# Minibinder mutations at the surface of a Spiruromorpha phospholipid scramblase

The target is a phospholipid scramblase from Spiruromorpha, and the sequence used may represent just one of its domains.

Target sequence: MSLFNQMKLSVAKALQFSTDGNIFEIPDCAALLTTDKISIKVASDTQMIKAIVDYSEHHTANFNIRFLIRDERRDKKTIMSANLISGHGFEVKNATGARVMDIKIPNSTASLSIGKIVHPLSATIYKVLYDNMETNNHRFQVHHLSSDQSLINVEKISLSVYPILKMIGILETECVYQFKRMDGIEVARVYPKIVLNGRTLILKYETMQLGMQMRAVILGTSLMLVLHDVYPDIRNALAASILRIGSGEAMNT

The site combines a hydrophobic helical stretch (Val161 to Ile168), nearby loops (Leu159, Ile170, Ile194 and Leu196) and strands bearing Tyr191 and the basic residues Lys37, Lys76, Arg189 and Lys204. The binder is a 66-residue minibinder with four helices.

Starting binder sequence: FDFDEYLEDVDDEEKAQLADHFKDNGYTLSSLLDLIDSIDSPDFRRAKRRLKEFFREIFEEHDIPR

Folding the sequences together gives this model.
Amino acid sequence: MSLFNQMKLSVAKALQFSTDGNIFEIPDCAALLTTDKISIKVASDTQMIKAIVDYSEHHTANFNIRFLIRDERRDKKTIMSANLISGHGFEVKNATGARVMDIKIPNSTASLSIGKIVHPLSATIYKVLYDNMETNNHRFQVHHLSSDQSLINVEKISLSVYPILKMIGILETECVYQFKRMDGIEVARVYPKIVLNGRTLILKYETMQLGMQMRAVILGTSLMLVLHDVYPDIRNALAASILRIGSGEAMNT
Amino acid sequence: FDFDEYLEDVDDEEKAQLADHFKDNGYTLSSLLDLIDSIDSPDFRRAKRRLKEFFREIFEEHDIPR
Repeated sequence: MSLFNQMKLSVAKALQFSTDGNIFEIPDCAALLTTDKISIKVASDTQMIKAIVDYSEHHTANFNIRFLIRDERRDKKTIMSANLISGHGFEVKNATGARVMDIKIPNSTASLSIGKIVHPLSATIYKVLYDNMETNNHRFQVHHLSSDQSLINVEKISLSVYPILKMIGILETECVYQFKRMDGIEVARVYPKIVLNGRTLILKYETMQLGMQMRAVILGTSLMLVLHDVYPDIRNALAASILRIGSGEAMNT
Repeated sequence: FDFDEYLEDVDDEEKAQLADHFKDNGYTLSSLLDLIDSIDSPDFRRAKRRLKEFFREIFEEHDIPR
């Protein structure tokens, strides 16, 4: 463990003492326990399109895009939400509107991580790492930092009829992934909903034995996959906006 | 990947929207089935069969000309 990482853990531990909060776990996401099937959908397609066009045509990366996390078993009732914020990442909120986790992407394309799950008090709880460094962007491992354990293998699955479904306007993404415990048991899957111009992801939990932490981790990883597979153009805009803050450009604008 | 389960998740309102899409864009059942059959993939034979049945059901239930 590097000295820098030891210092970050020490600061996180001190904050835990002062706040009575457990910064090694994701706060309350109890709504995830009451369903096996949720959807992740951008609230406004127009807002997303505008943000993508602003970046591609004007190099402007200034956005706050809301995503709805909905219970597919209860008439698509919104049970959580996530805001994709330029310079930051996702801020995820529970059913009462409390921030429960942030989803951040790495600053560099050479990173060994697709993203990380950060506590509202800024401690990194999980990282999602590429399973094979440069040659297989289709396999990841969910890694819990405080226990130094990999918990879940995430693997992309081919949808053989996707080219036809895309051609006829039914699907716009092939974001199909299995989530497996390290013993090989499938605990969840992500796939695109069959709808016109479909970019809505379905997250299905495959076992009732998943606790709140694992359900929240899988949701956070799925939000990384939204950026990775469903909206890569907005991921590029987000990455650019993060670099501008690091270079001090955000202070001039 | 359980393709049967995937197609079963499409509800009646979503099927009606697909039917309207097929009508509005001039798709015929035979043209859709030909597209599916153009995939030379014996390993995915069951998925192709299920997708054909799904489109046949939509066309028949919504009286779309074949």

All structures and binding effects described here are computed predictions, not measurements. Each variant is built on, and compared with, the reference: the best design up to that point, initially the starting binder. All mutations are in the binder.

## L7F, L18F and F22M

Scored against the target, this variant shows a predicted loss in affinity. In the reference, binder Leu7 in helix 1 grazes target Ile194, while Leu18 and Phe22 in helix 2 rest against target Ile170. The variant cannot be placed reliably on the target, so its contacts offer no explanation. The starting binder remains the reference.

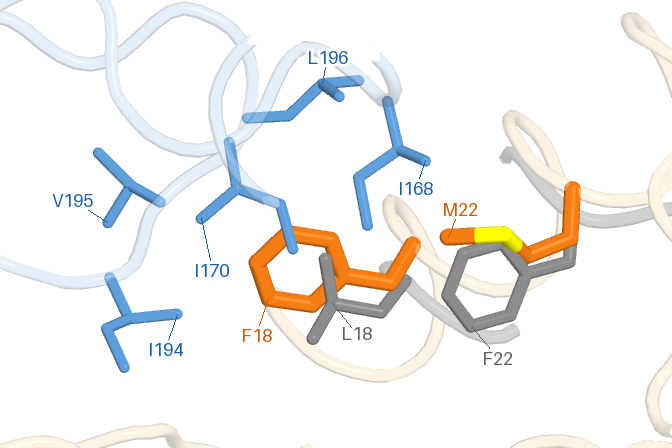
L18F and F22M near target Ile168, Ile170, Ile194 and Leu196, with old side chains in gray, new ones in orange and target residues in blue. The close-ups each come from a single predicted structure, whose polar contacts are dashed; the text goes by what most predictions agree on, which may be fewer bonds.

## Y6L, I39F and S41I

Together, these mutations are predicted to stabilize the complex. In helix 1, binder Leu6 gives up the tyrosine's contact with target Tyr191 and its hydrogen bond to the Pro192 backbone, and instead fits against Leu159, Pro192 and Ile194. Binder loop residue 39 previously reached only target Ile164; as phenylalanine it also covers Pro163 and Met167. Loop residue 41 makes no persistent contact in either form.

Binder Glu5 also gains a salt bridge to target Arg189, though it now lies near the like-charged Glu206. Broader nonpolar coverage may contribute, but no single mutation can be credited. All three enter the reference.

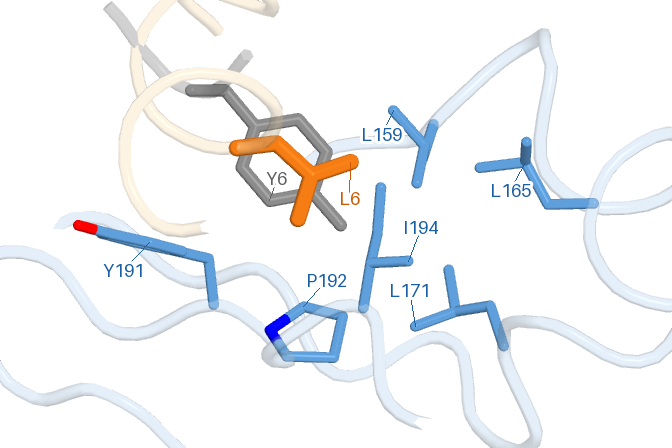
Y6L beside target Leu159, Tyr191, Pro192 and Ile194.

## I36V and A47L

Within the binder, these changes decrease the predicted affinity. Shortening residue 36 in helix 3 leaves only a marginal contact with target Ile164. The larger Leu47 in helix 4 merely brushes target Ser160 and Val161, little more than alanine did, and binder Phe55 loses target Ile170. The added bulk appears to buy no useful packing, and the pair is dropped.

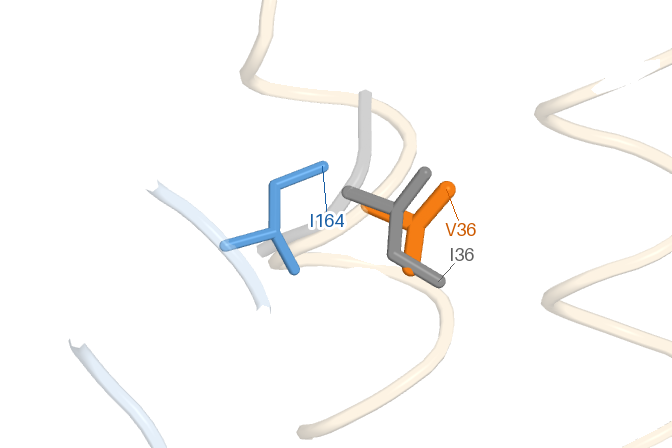
I36V beside target Ile164.

## L7F and D43E

This binder is expected to bind more weakly than the reference. Binder Phe7 makes fuller contact with target Ile194 than leucine did, while loop residue 43 has no lasting contact as either acid. Binder Leu51 gains target Val161 and Ile164, but Phe3 loses Val161. These mixed shifts do not explain the result, and neither mutation is kept.

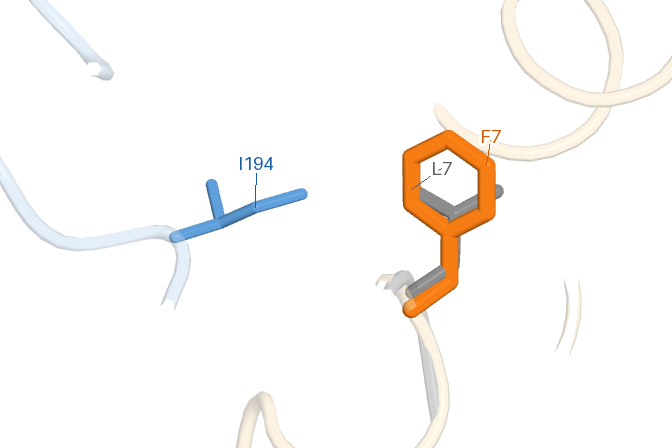
L7F beside target Ile194.

## V10I and D11F

With these two loop mutations, the design is likely a poorer binder than the reference, according to the prediction. Binder residue 10 contacts target Ile194 as either valine or isoleucine. Asp11 lay at the edge of target Lys76, whereas Phe11 skims Glu72, Lys76 and Lys193, a charged patch that probably offers little to an aromatic ring. Binder Glu5 also loses its salt bridge to target Lys204. The reference stands.

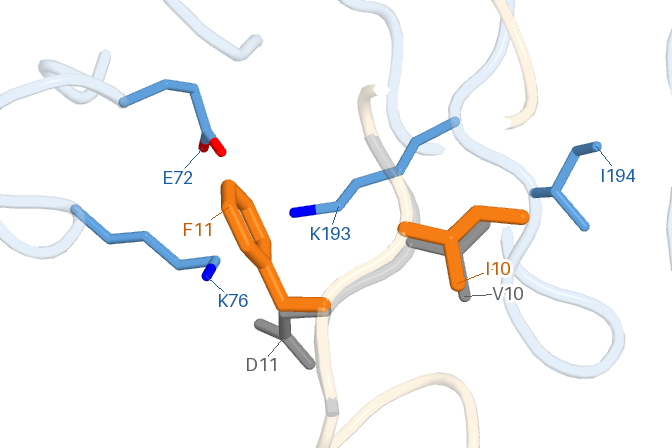
V10I and D11F near target Glu72, Lys76, Lys193 and Ile194.

## E5I, L6I and F39I

This variant shows essentially no change in computed affinity. In helix 1, binder Ile5 trades salt bridges to target Arg189 and Lys204 for packing against Tyr191, and removes the unfavorable charge near Glu206. Binder Ile6 retains target Leu159 and Ile194 while exchanging Pro192 for Tyr191, and Ile39 reaches only target Ile164. Gains and losses may cancel, and the reference is unchanged.

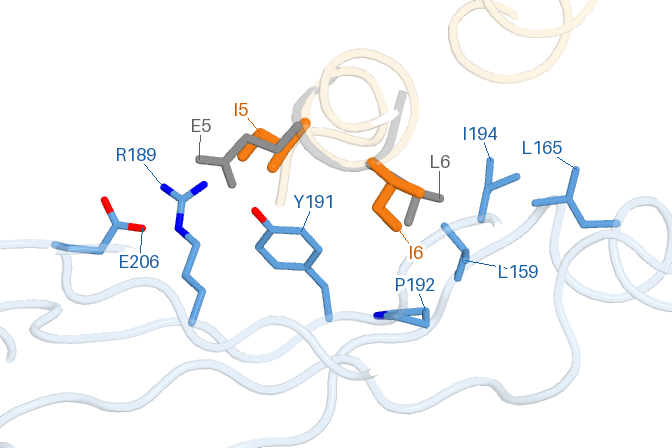
E5I and L6I near target Leu159, Arg189, Tyr191, Ile194 and Glu206.

## F44A

The modelled outcome of F44A is a more stable complex. Binder Phe44, in a loop, lay against target Ser160, which alanine only grazes. Meanwhile, binder Ile41 and Lys48 both gain contact with target Ile164, although Leu6 loses Pro192. Removing a bulky ring from beside a small polar residue plausibly lets this part of the binder settle against the target helix. F44A is carried forward.

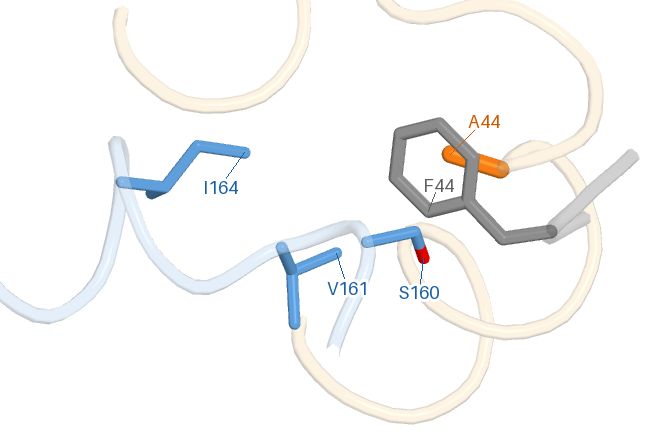
F44A near target Ser160, Val161 and Ile164.

## D9M and V10I

These changes lower the binder's predicted affinity. Binder Asp9, in helix 1, formed salt bridges with target Lys37 and Lys193, plus a backbone hydrogen bond to Lys193. Methionine replaces these with packing against target Lys37, Tyr191 and Lys204, while binder Ile10 keeps target Ile194. Salt bridges from binder Glu5 to target Lys204 and from binder Glu14 to target Lys76 also disappear. Lost charge pairing is a plausible cause, and both mutations are discarded.

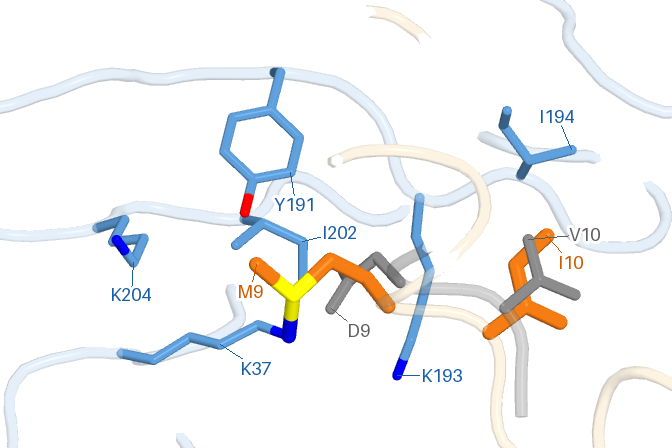
D9M and V10I near target Lys37, Tyr191, Lys193, Ile194 and Lys204.

## L6Y, Y27F and A44F

This binder is predicted to bind far more weakly than the reference. Binder Tyr6 recovers its hydrogen bond to the backbone of target Pro192, loop residue Phe27 sits more firmly on target Ile168, and Phe44 returns to target Ser160. However, binder Asp9 loses its backbone hydrogen bond to target Lys193, and binder Lys48 leaves target Ile164. Reversing the favorable F44A probably contributes, although the other mutations may share the cost. None is retained.

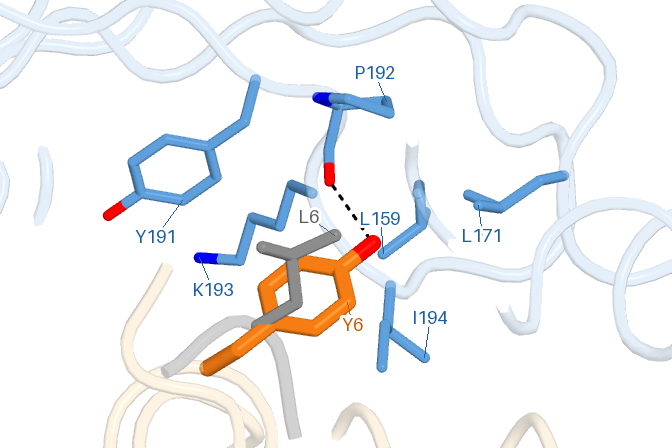
L6Y beside target Leu159, Tyr191, Pro192 and Ile194.

## F1L and L51I

The computation makes this a likely poorer binder than the reference. The binder's N-terminal Phe1 spans target Ile157, Val176, Arg189 and Tyr191, whereas leucine reaches only Val176 and Tyr191. In helix 4, binder residue 51 shifts from target Leu165 to Val161. The smaller side chain at position 1 may cover its patch less well, but its effect is not isolated. The reference stands.

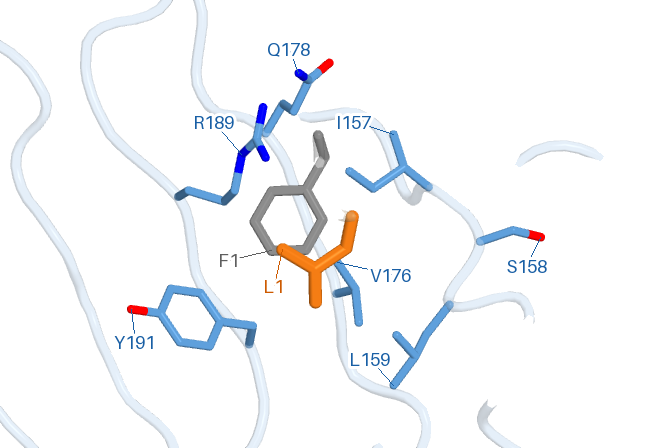
F1L near target Ile157, Val176, Arg189 and Tyr191.

## F1D and A44F

This variant shows a large loss in predicted affinity. It puts a charge in place of the binder ring that covered target Ile157, Val176, Arg189 and Tyr191, and restores the bulk beside target Ser160. No dependable bound structure emerges, so the new contacts are unknown. Either mutation could contribute, and both are dropped.

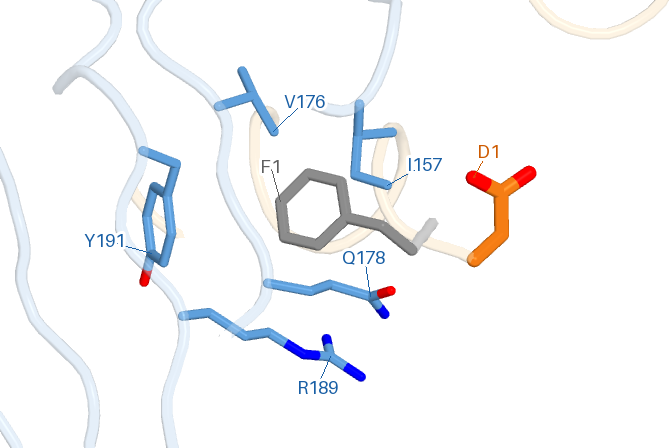
F1D near target Ile157, Val176, Arg189 and Tyr191, with the variant superimposed on the earlier design's pose.

## F1D, D9Y and I41Q

These mutations are predicted to destabilize the complex greatly. Binder Asp1 leaves the patch that phenylalanine occupied and hydrogen-bonds to target Ser160. Binder Tyr9 abandons the salt bridges to target Lys37 and Lys193, lying instead against Arg189, Tyr191, Lys204 and Glu206, with a hydrogen bond to the last. Binder Gln41 loses target Ile164. The new hydrogen bonds apparently cannot replace the lost packing and charge pairs, and the variant is set aside.

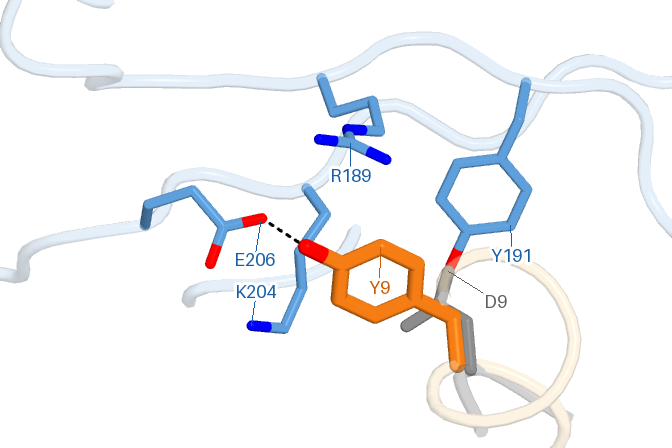
D9Y near target Arg189, Tyr191, Lys204 and Glu206, with the old binder superimposed on the new pose.

## D9M

On its own, D9M decreases the predicted affinity. Binder Met9 lies against target Arg189 and Tyr191 instead of pairing with Lys37 and Lys193. As in the earlier variant containing D9M, binder Glu5 and Glu14 lose their salt bridges to target Lys204 and Lys76, respectively. This suggests that the aspartate helps position the binder's neighboring acids along the basic surface. Asp9 stays.

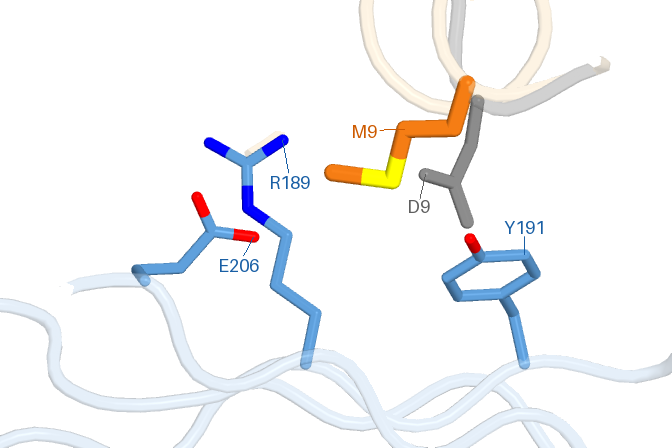
D9M near target Arg189, Tyr191 and Glu206, with the old binder superimposed on the new pose.

## I36V and D43E

This binder is expected to bind more strongly than the reference. Binder Val36 now maintains contact with target Ile164, and the longer Glu43 just reaches target Ser160. Binder Leu18 gains target Leu196, and binder Ala44 sits closer against Ser160.

Each mutation appeared earlier in a variant predicted to be weaker, with a different partner and before F44A. Their effects may therefore depend on context, and neither can be credited alone. Both enter the reference.

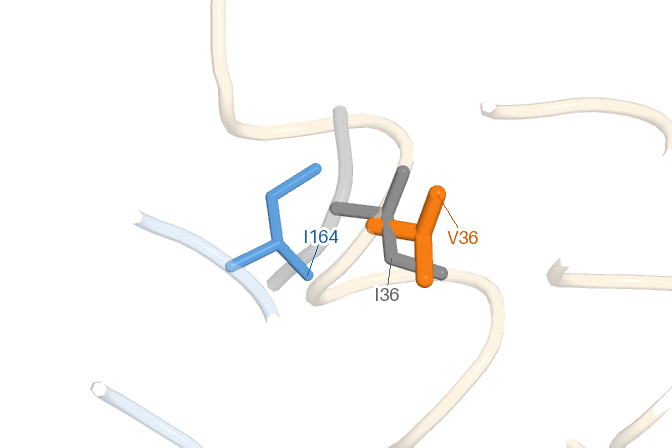
I36V beside target Ile164.

## S38A

With S38A, the binder is predicted to be roughly on par with the reference. Binder residue 38, in helix 3, makes no sustained target contact as serine or alanine, which probably explains why its hydroxyl is dispensable. Ser38 is kept.

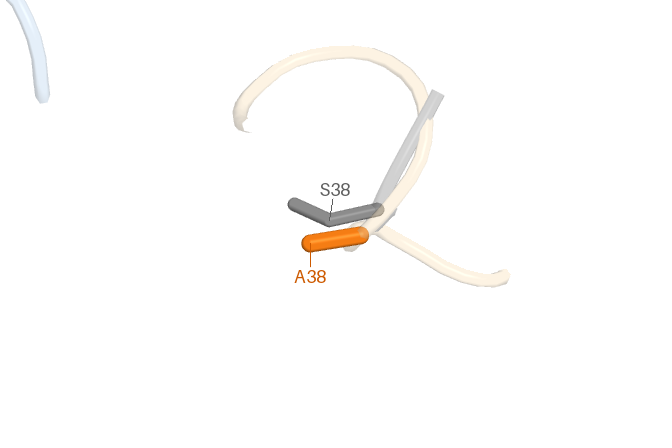
S38A, with no target residue close enough to be drawn.

## L35M and L51Y

Scored against the target, this variant shows a large predicted loss in affinity. Binder Met35, in helix 3, keeps the leucine's contacts with target Met167 and Ile168, and Tyr51 adds target Val161 to Leu165. However, binder Phe3, Leu18 and Ala44 lose target Val161, Leu196 and Ser160, respectively. The bulky tyrosine may displace its neighbors, though an effect of the flexible methionine cannot be excluded. Both leucines stay.

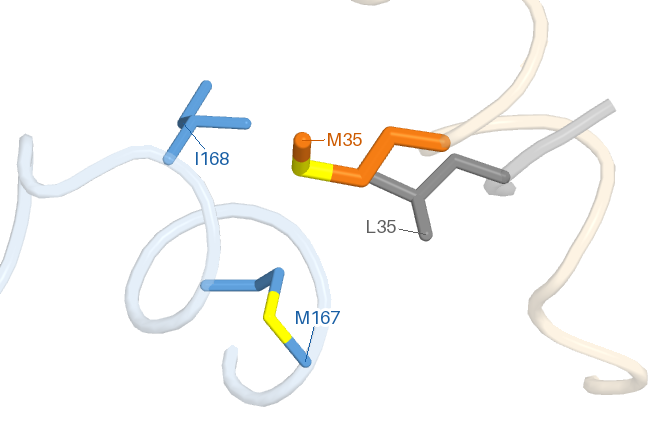
L35M beside target Met167 and Ile168.

## F1I, K23R and I41S

The computed outcome of these mutations is a less stable complex. Binder Ile1 retains target Val176 and Arg189 but loses Ile157 and Tyr191, and binder Ser41 gives up target Ile164. Residue 23, in helix 2, has no regular target contact as lysine or arginine. Binder Leu18, Leu35 and Phe55 also lose hydrophobic contacts. Reduced nonpolar coverage is a plausible explanation, and the reference is unchanged.

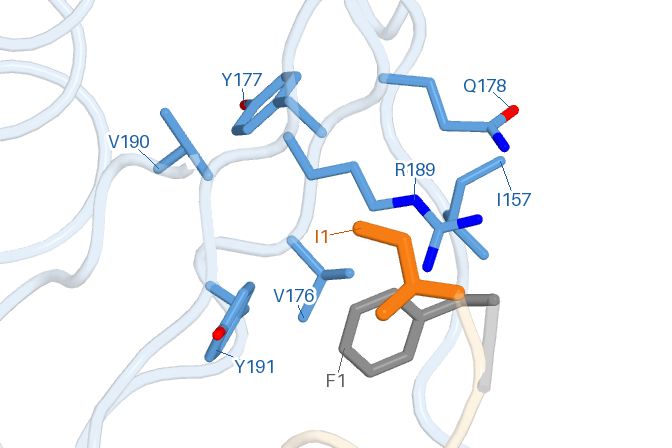
F1I near target Ile157, Val176, Arg189 and Tyr191.

## Y27A

Within the binder, Y27A reduces the predicted affinity. Binder Tyr27 touches target Met167 and Ile168 only lightly, and alanine loses even that contact. The hydrogen bond from binder His21 to the backbone of target Ile168 also disappears, suggesting that the ring supports the local arrangement. Tyr27 is retained.

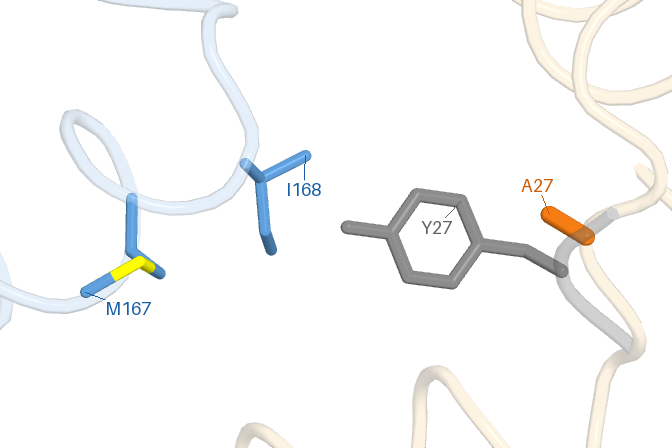
Y27A near target Met167 and Ile168.

## Final design and interface preferences

The best design carries Y6L, I36V, I39F, S41I, D43E and F44A. It is predicted to bind far better than the starting binder, and its interface is modelled with confidence.

Final binder sequence: FDFDELLEDVDDEEKAQLADHFKDNGYTLSSLLDLVDSFDIPEARRAKRRLKEFFREIFEEHDIPR

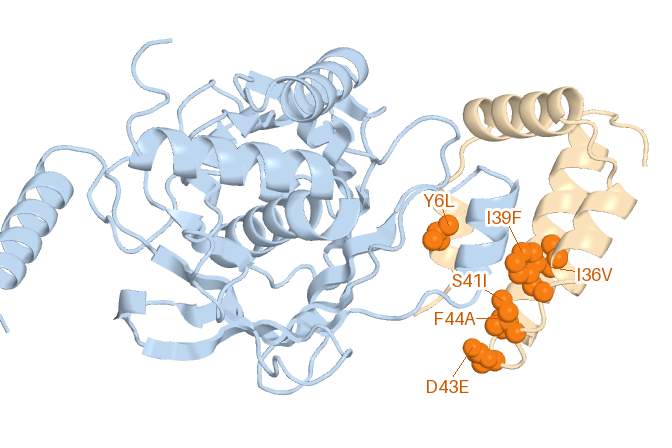
The final complex, with the target in pale blue, the binder in pale orange and side chains that differ from the start as orange spheres.

The predictions favor broad hydrophobic coverage of the target's helical stretch and adjacent loops. Binder Phe3, Leu32, Leu35, Val36, Phe39, Ile41, Leu51 and Phe55 cover the helix, while Leu6, Val10 and Leu18 meet target Ile194. Binder Phe1 spans target Ile157, Val176, Arg189 and Tyr191. Every variant replacing Phe1, Ile41 or Leu51 is predicted to be weaker, although each also carries other mutations.

Along the basic surface, the predictions favor acids, most clearly binder Asp9 near target Lys37 and Lys193. Binder Asp11 and Glu14 pair with target Lys76, whereas Glu5 appears replaceable, at least in combination. Single mutations also support a small side chain at binder position 44 and keeping Tyr27 near target Ile168.

The computed results argue against a bulky ring at binder position 44, an uncharged residue at 9 and truncation at 27. More tentatively, they disfavor smaller or charged residues at 1, polar residues at 41, and aromatic rings at 7, 11 and 51.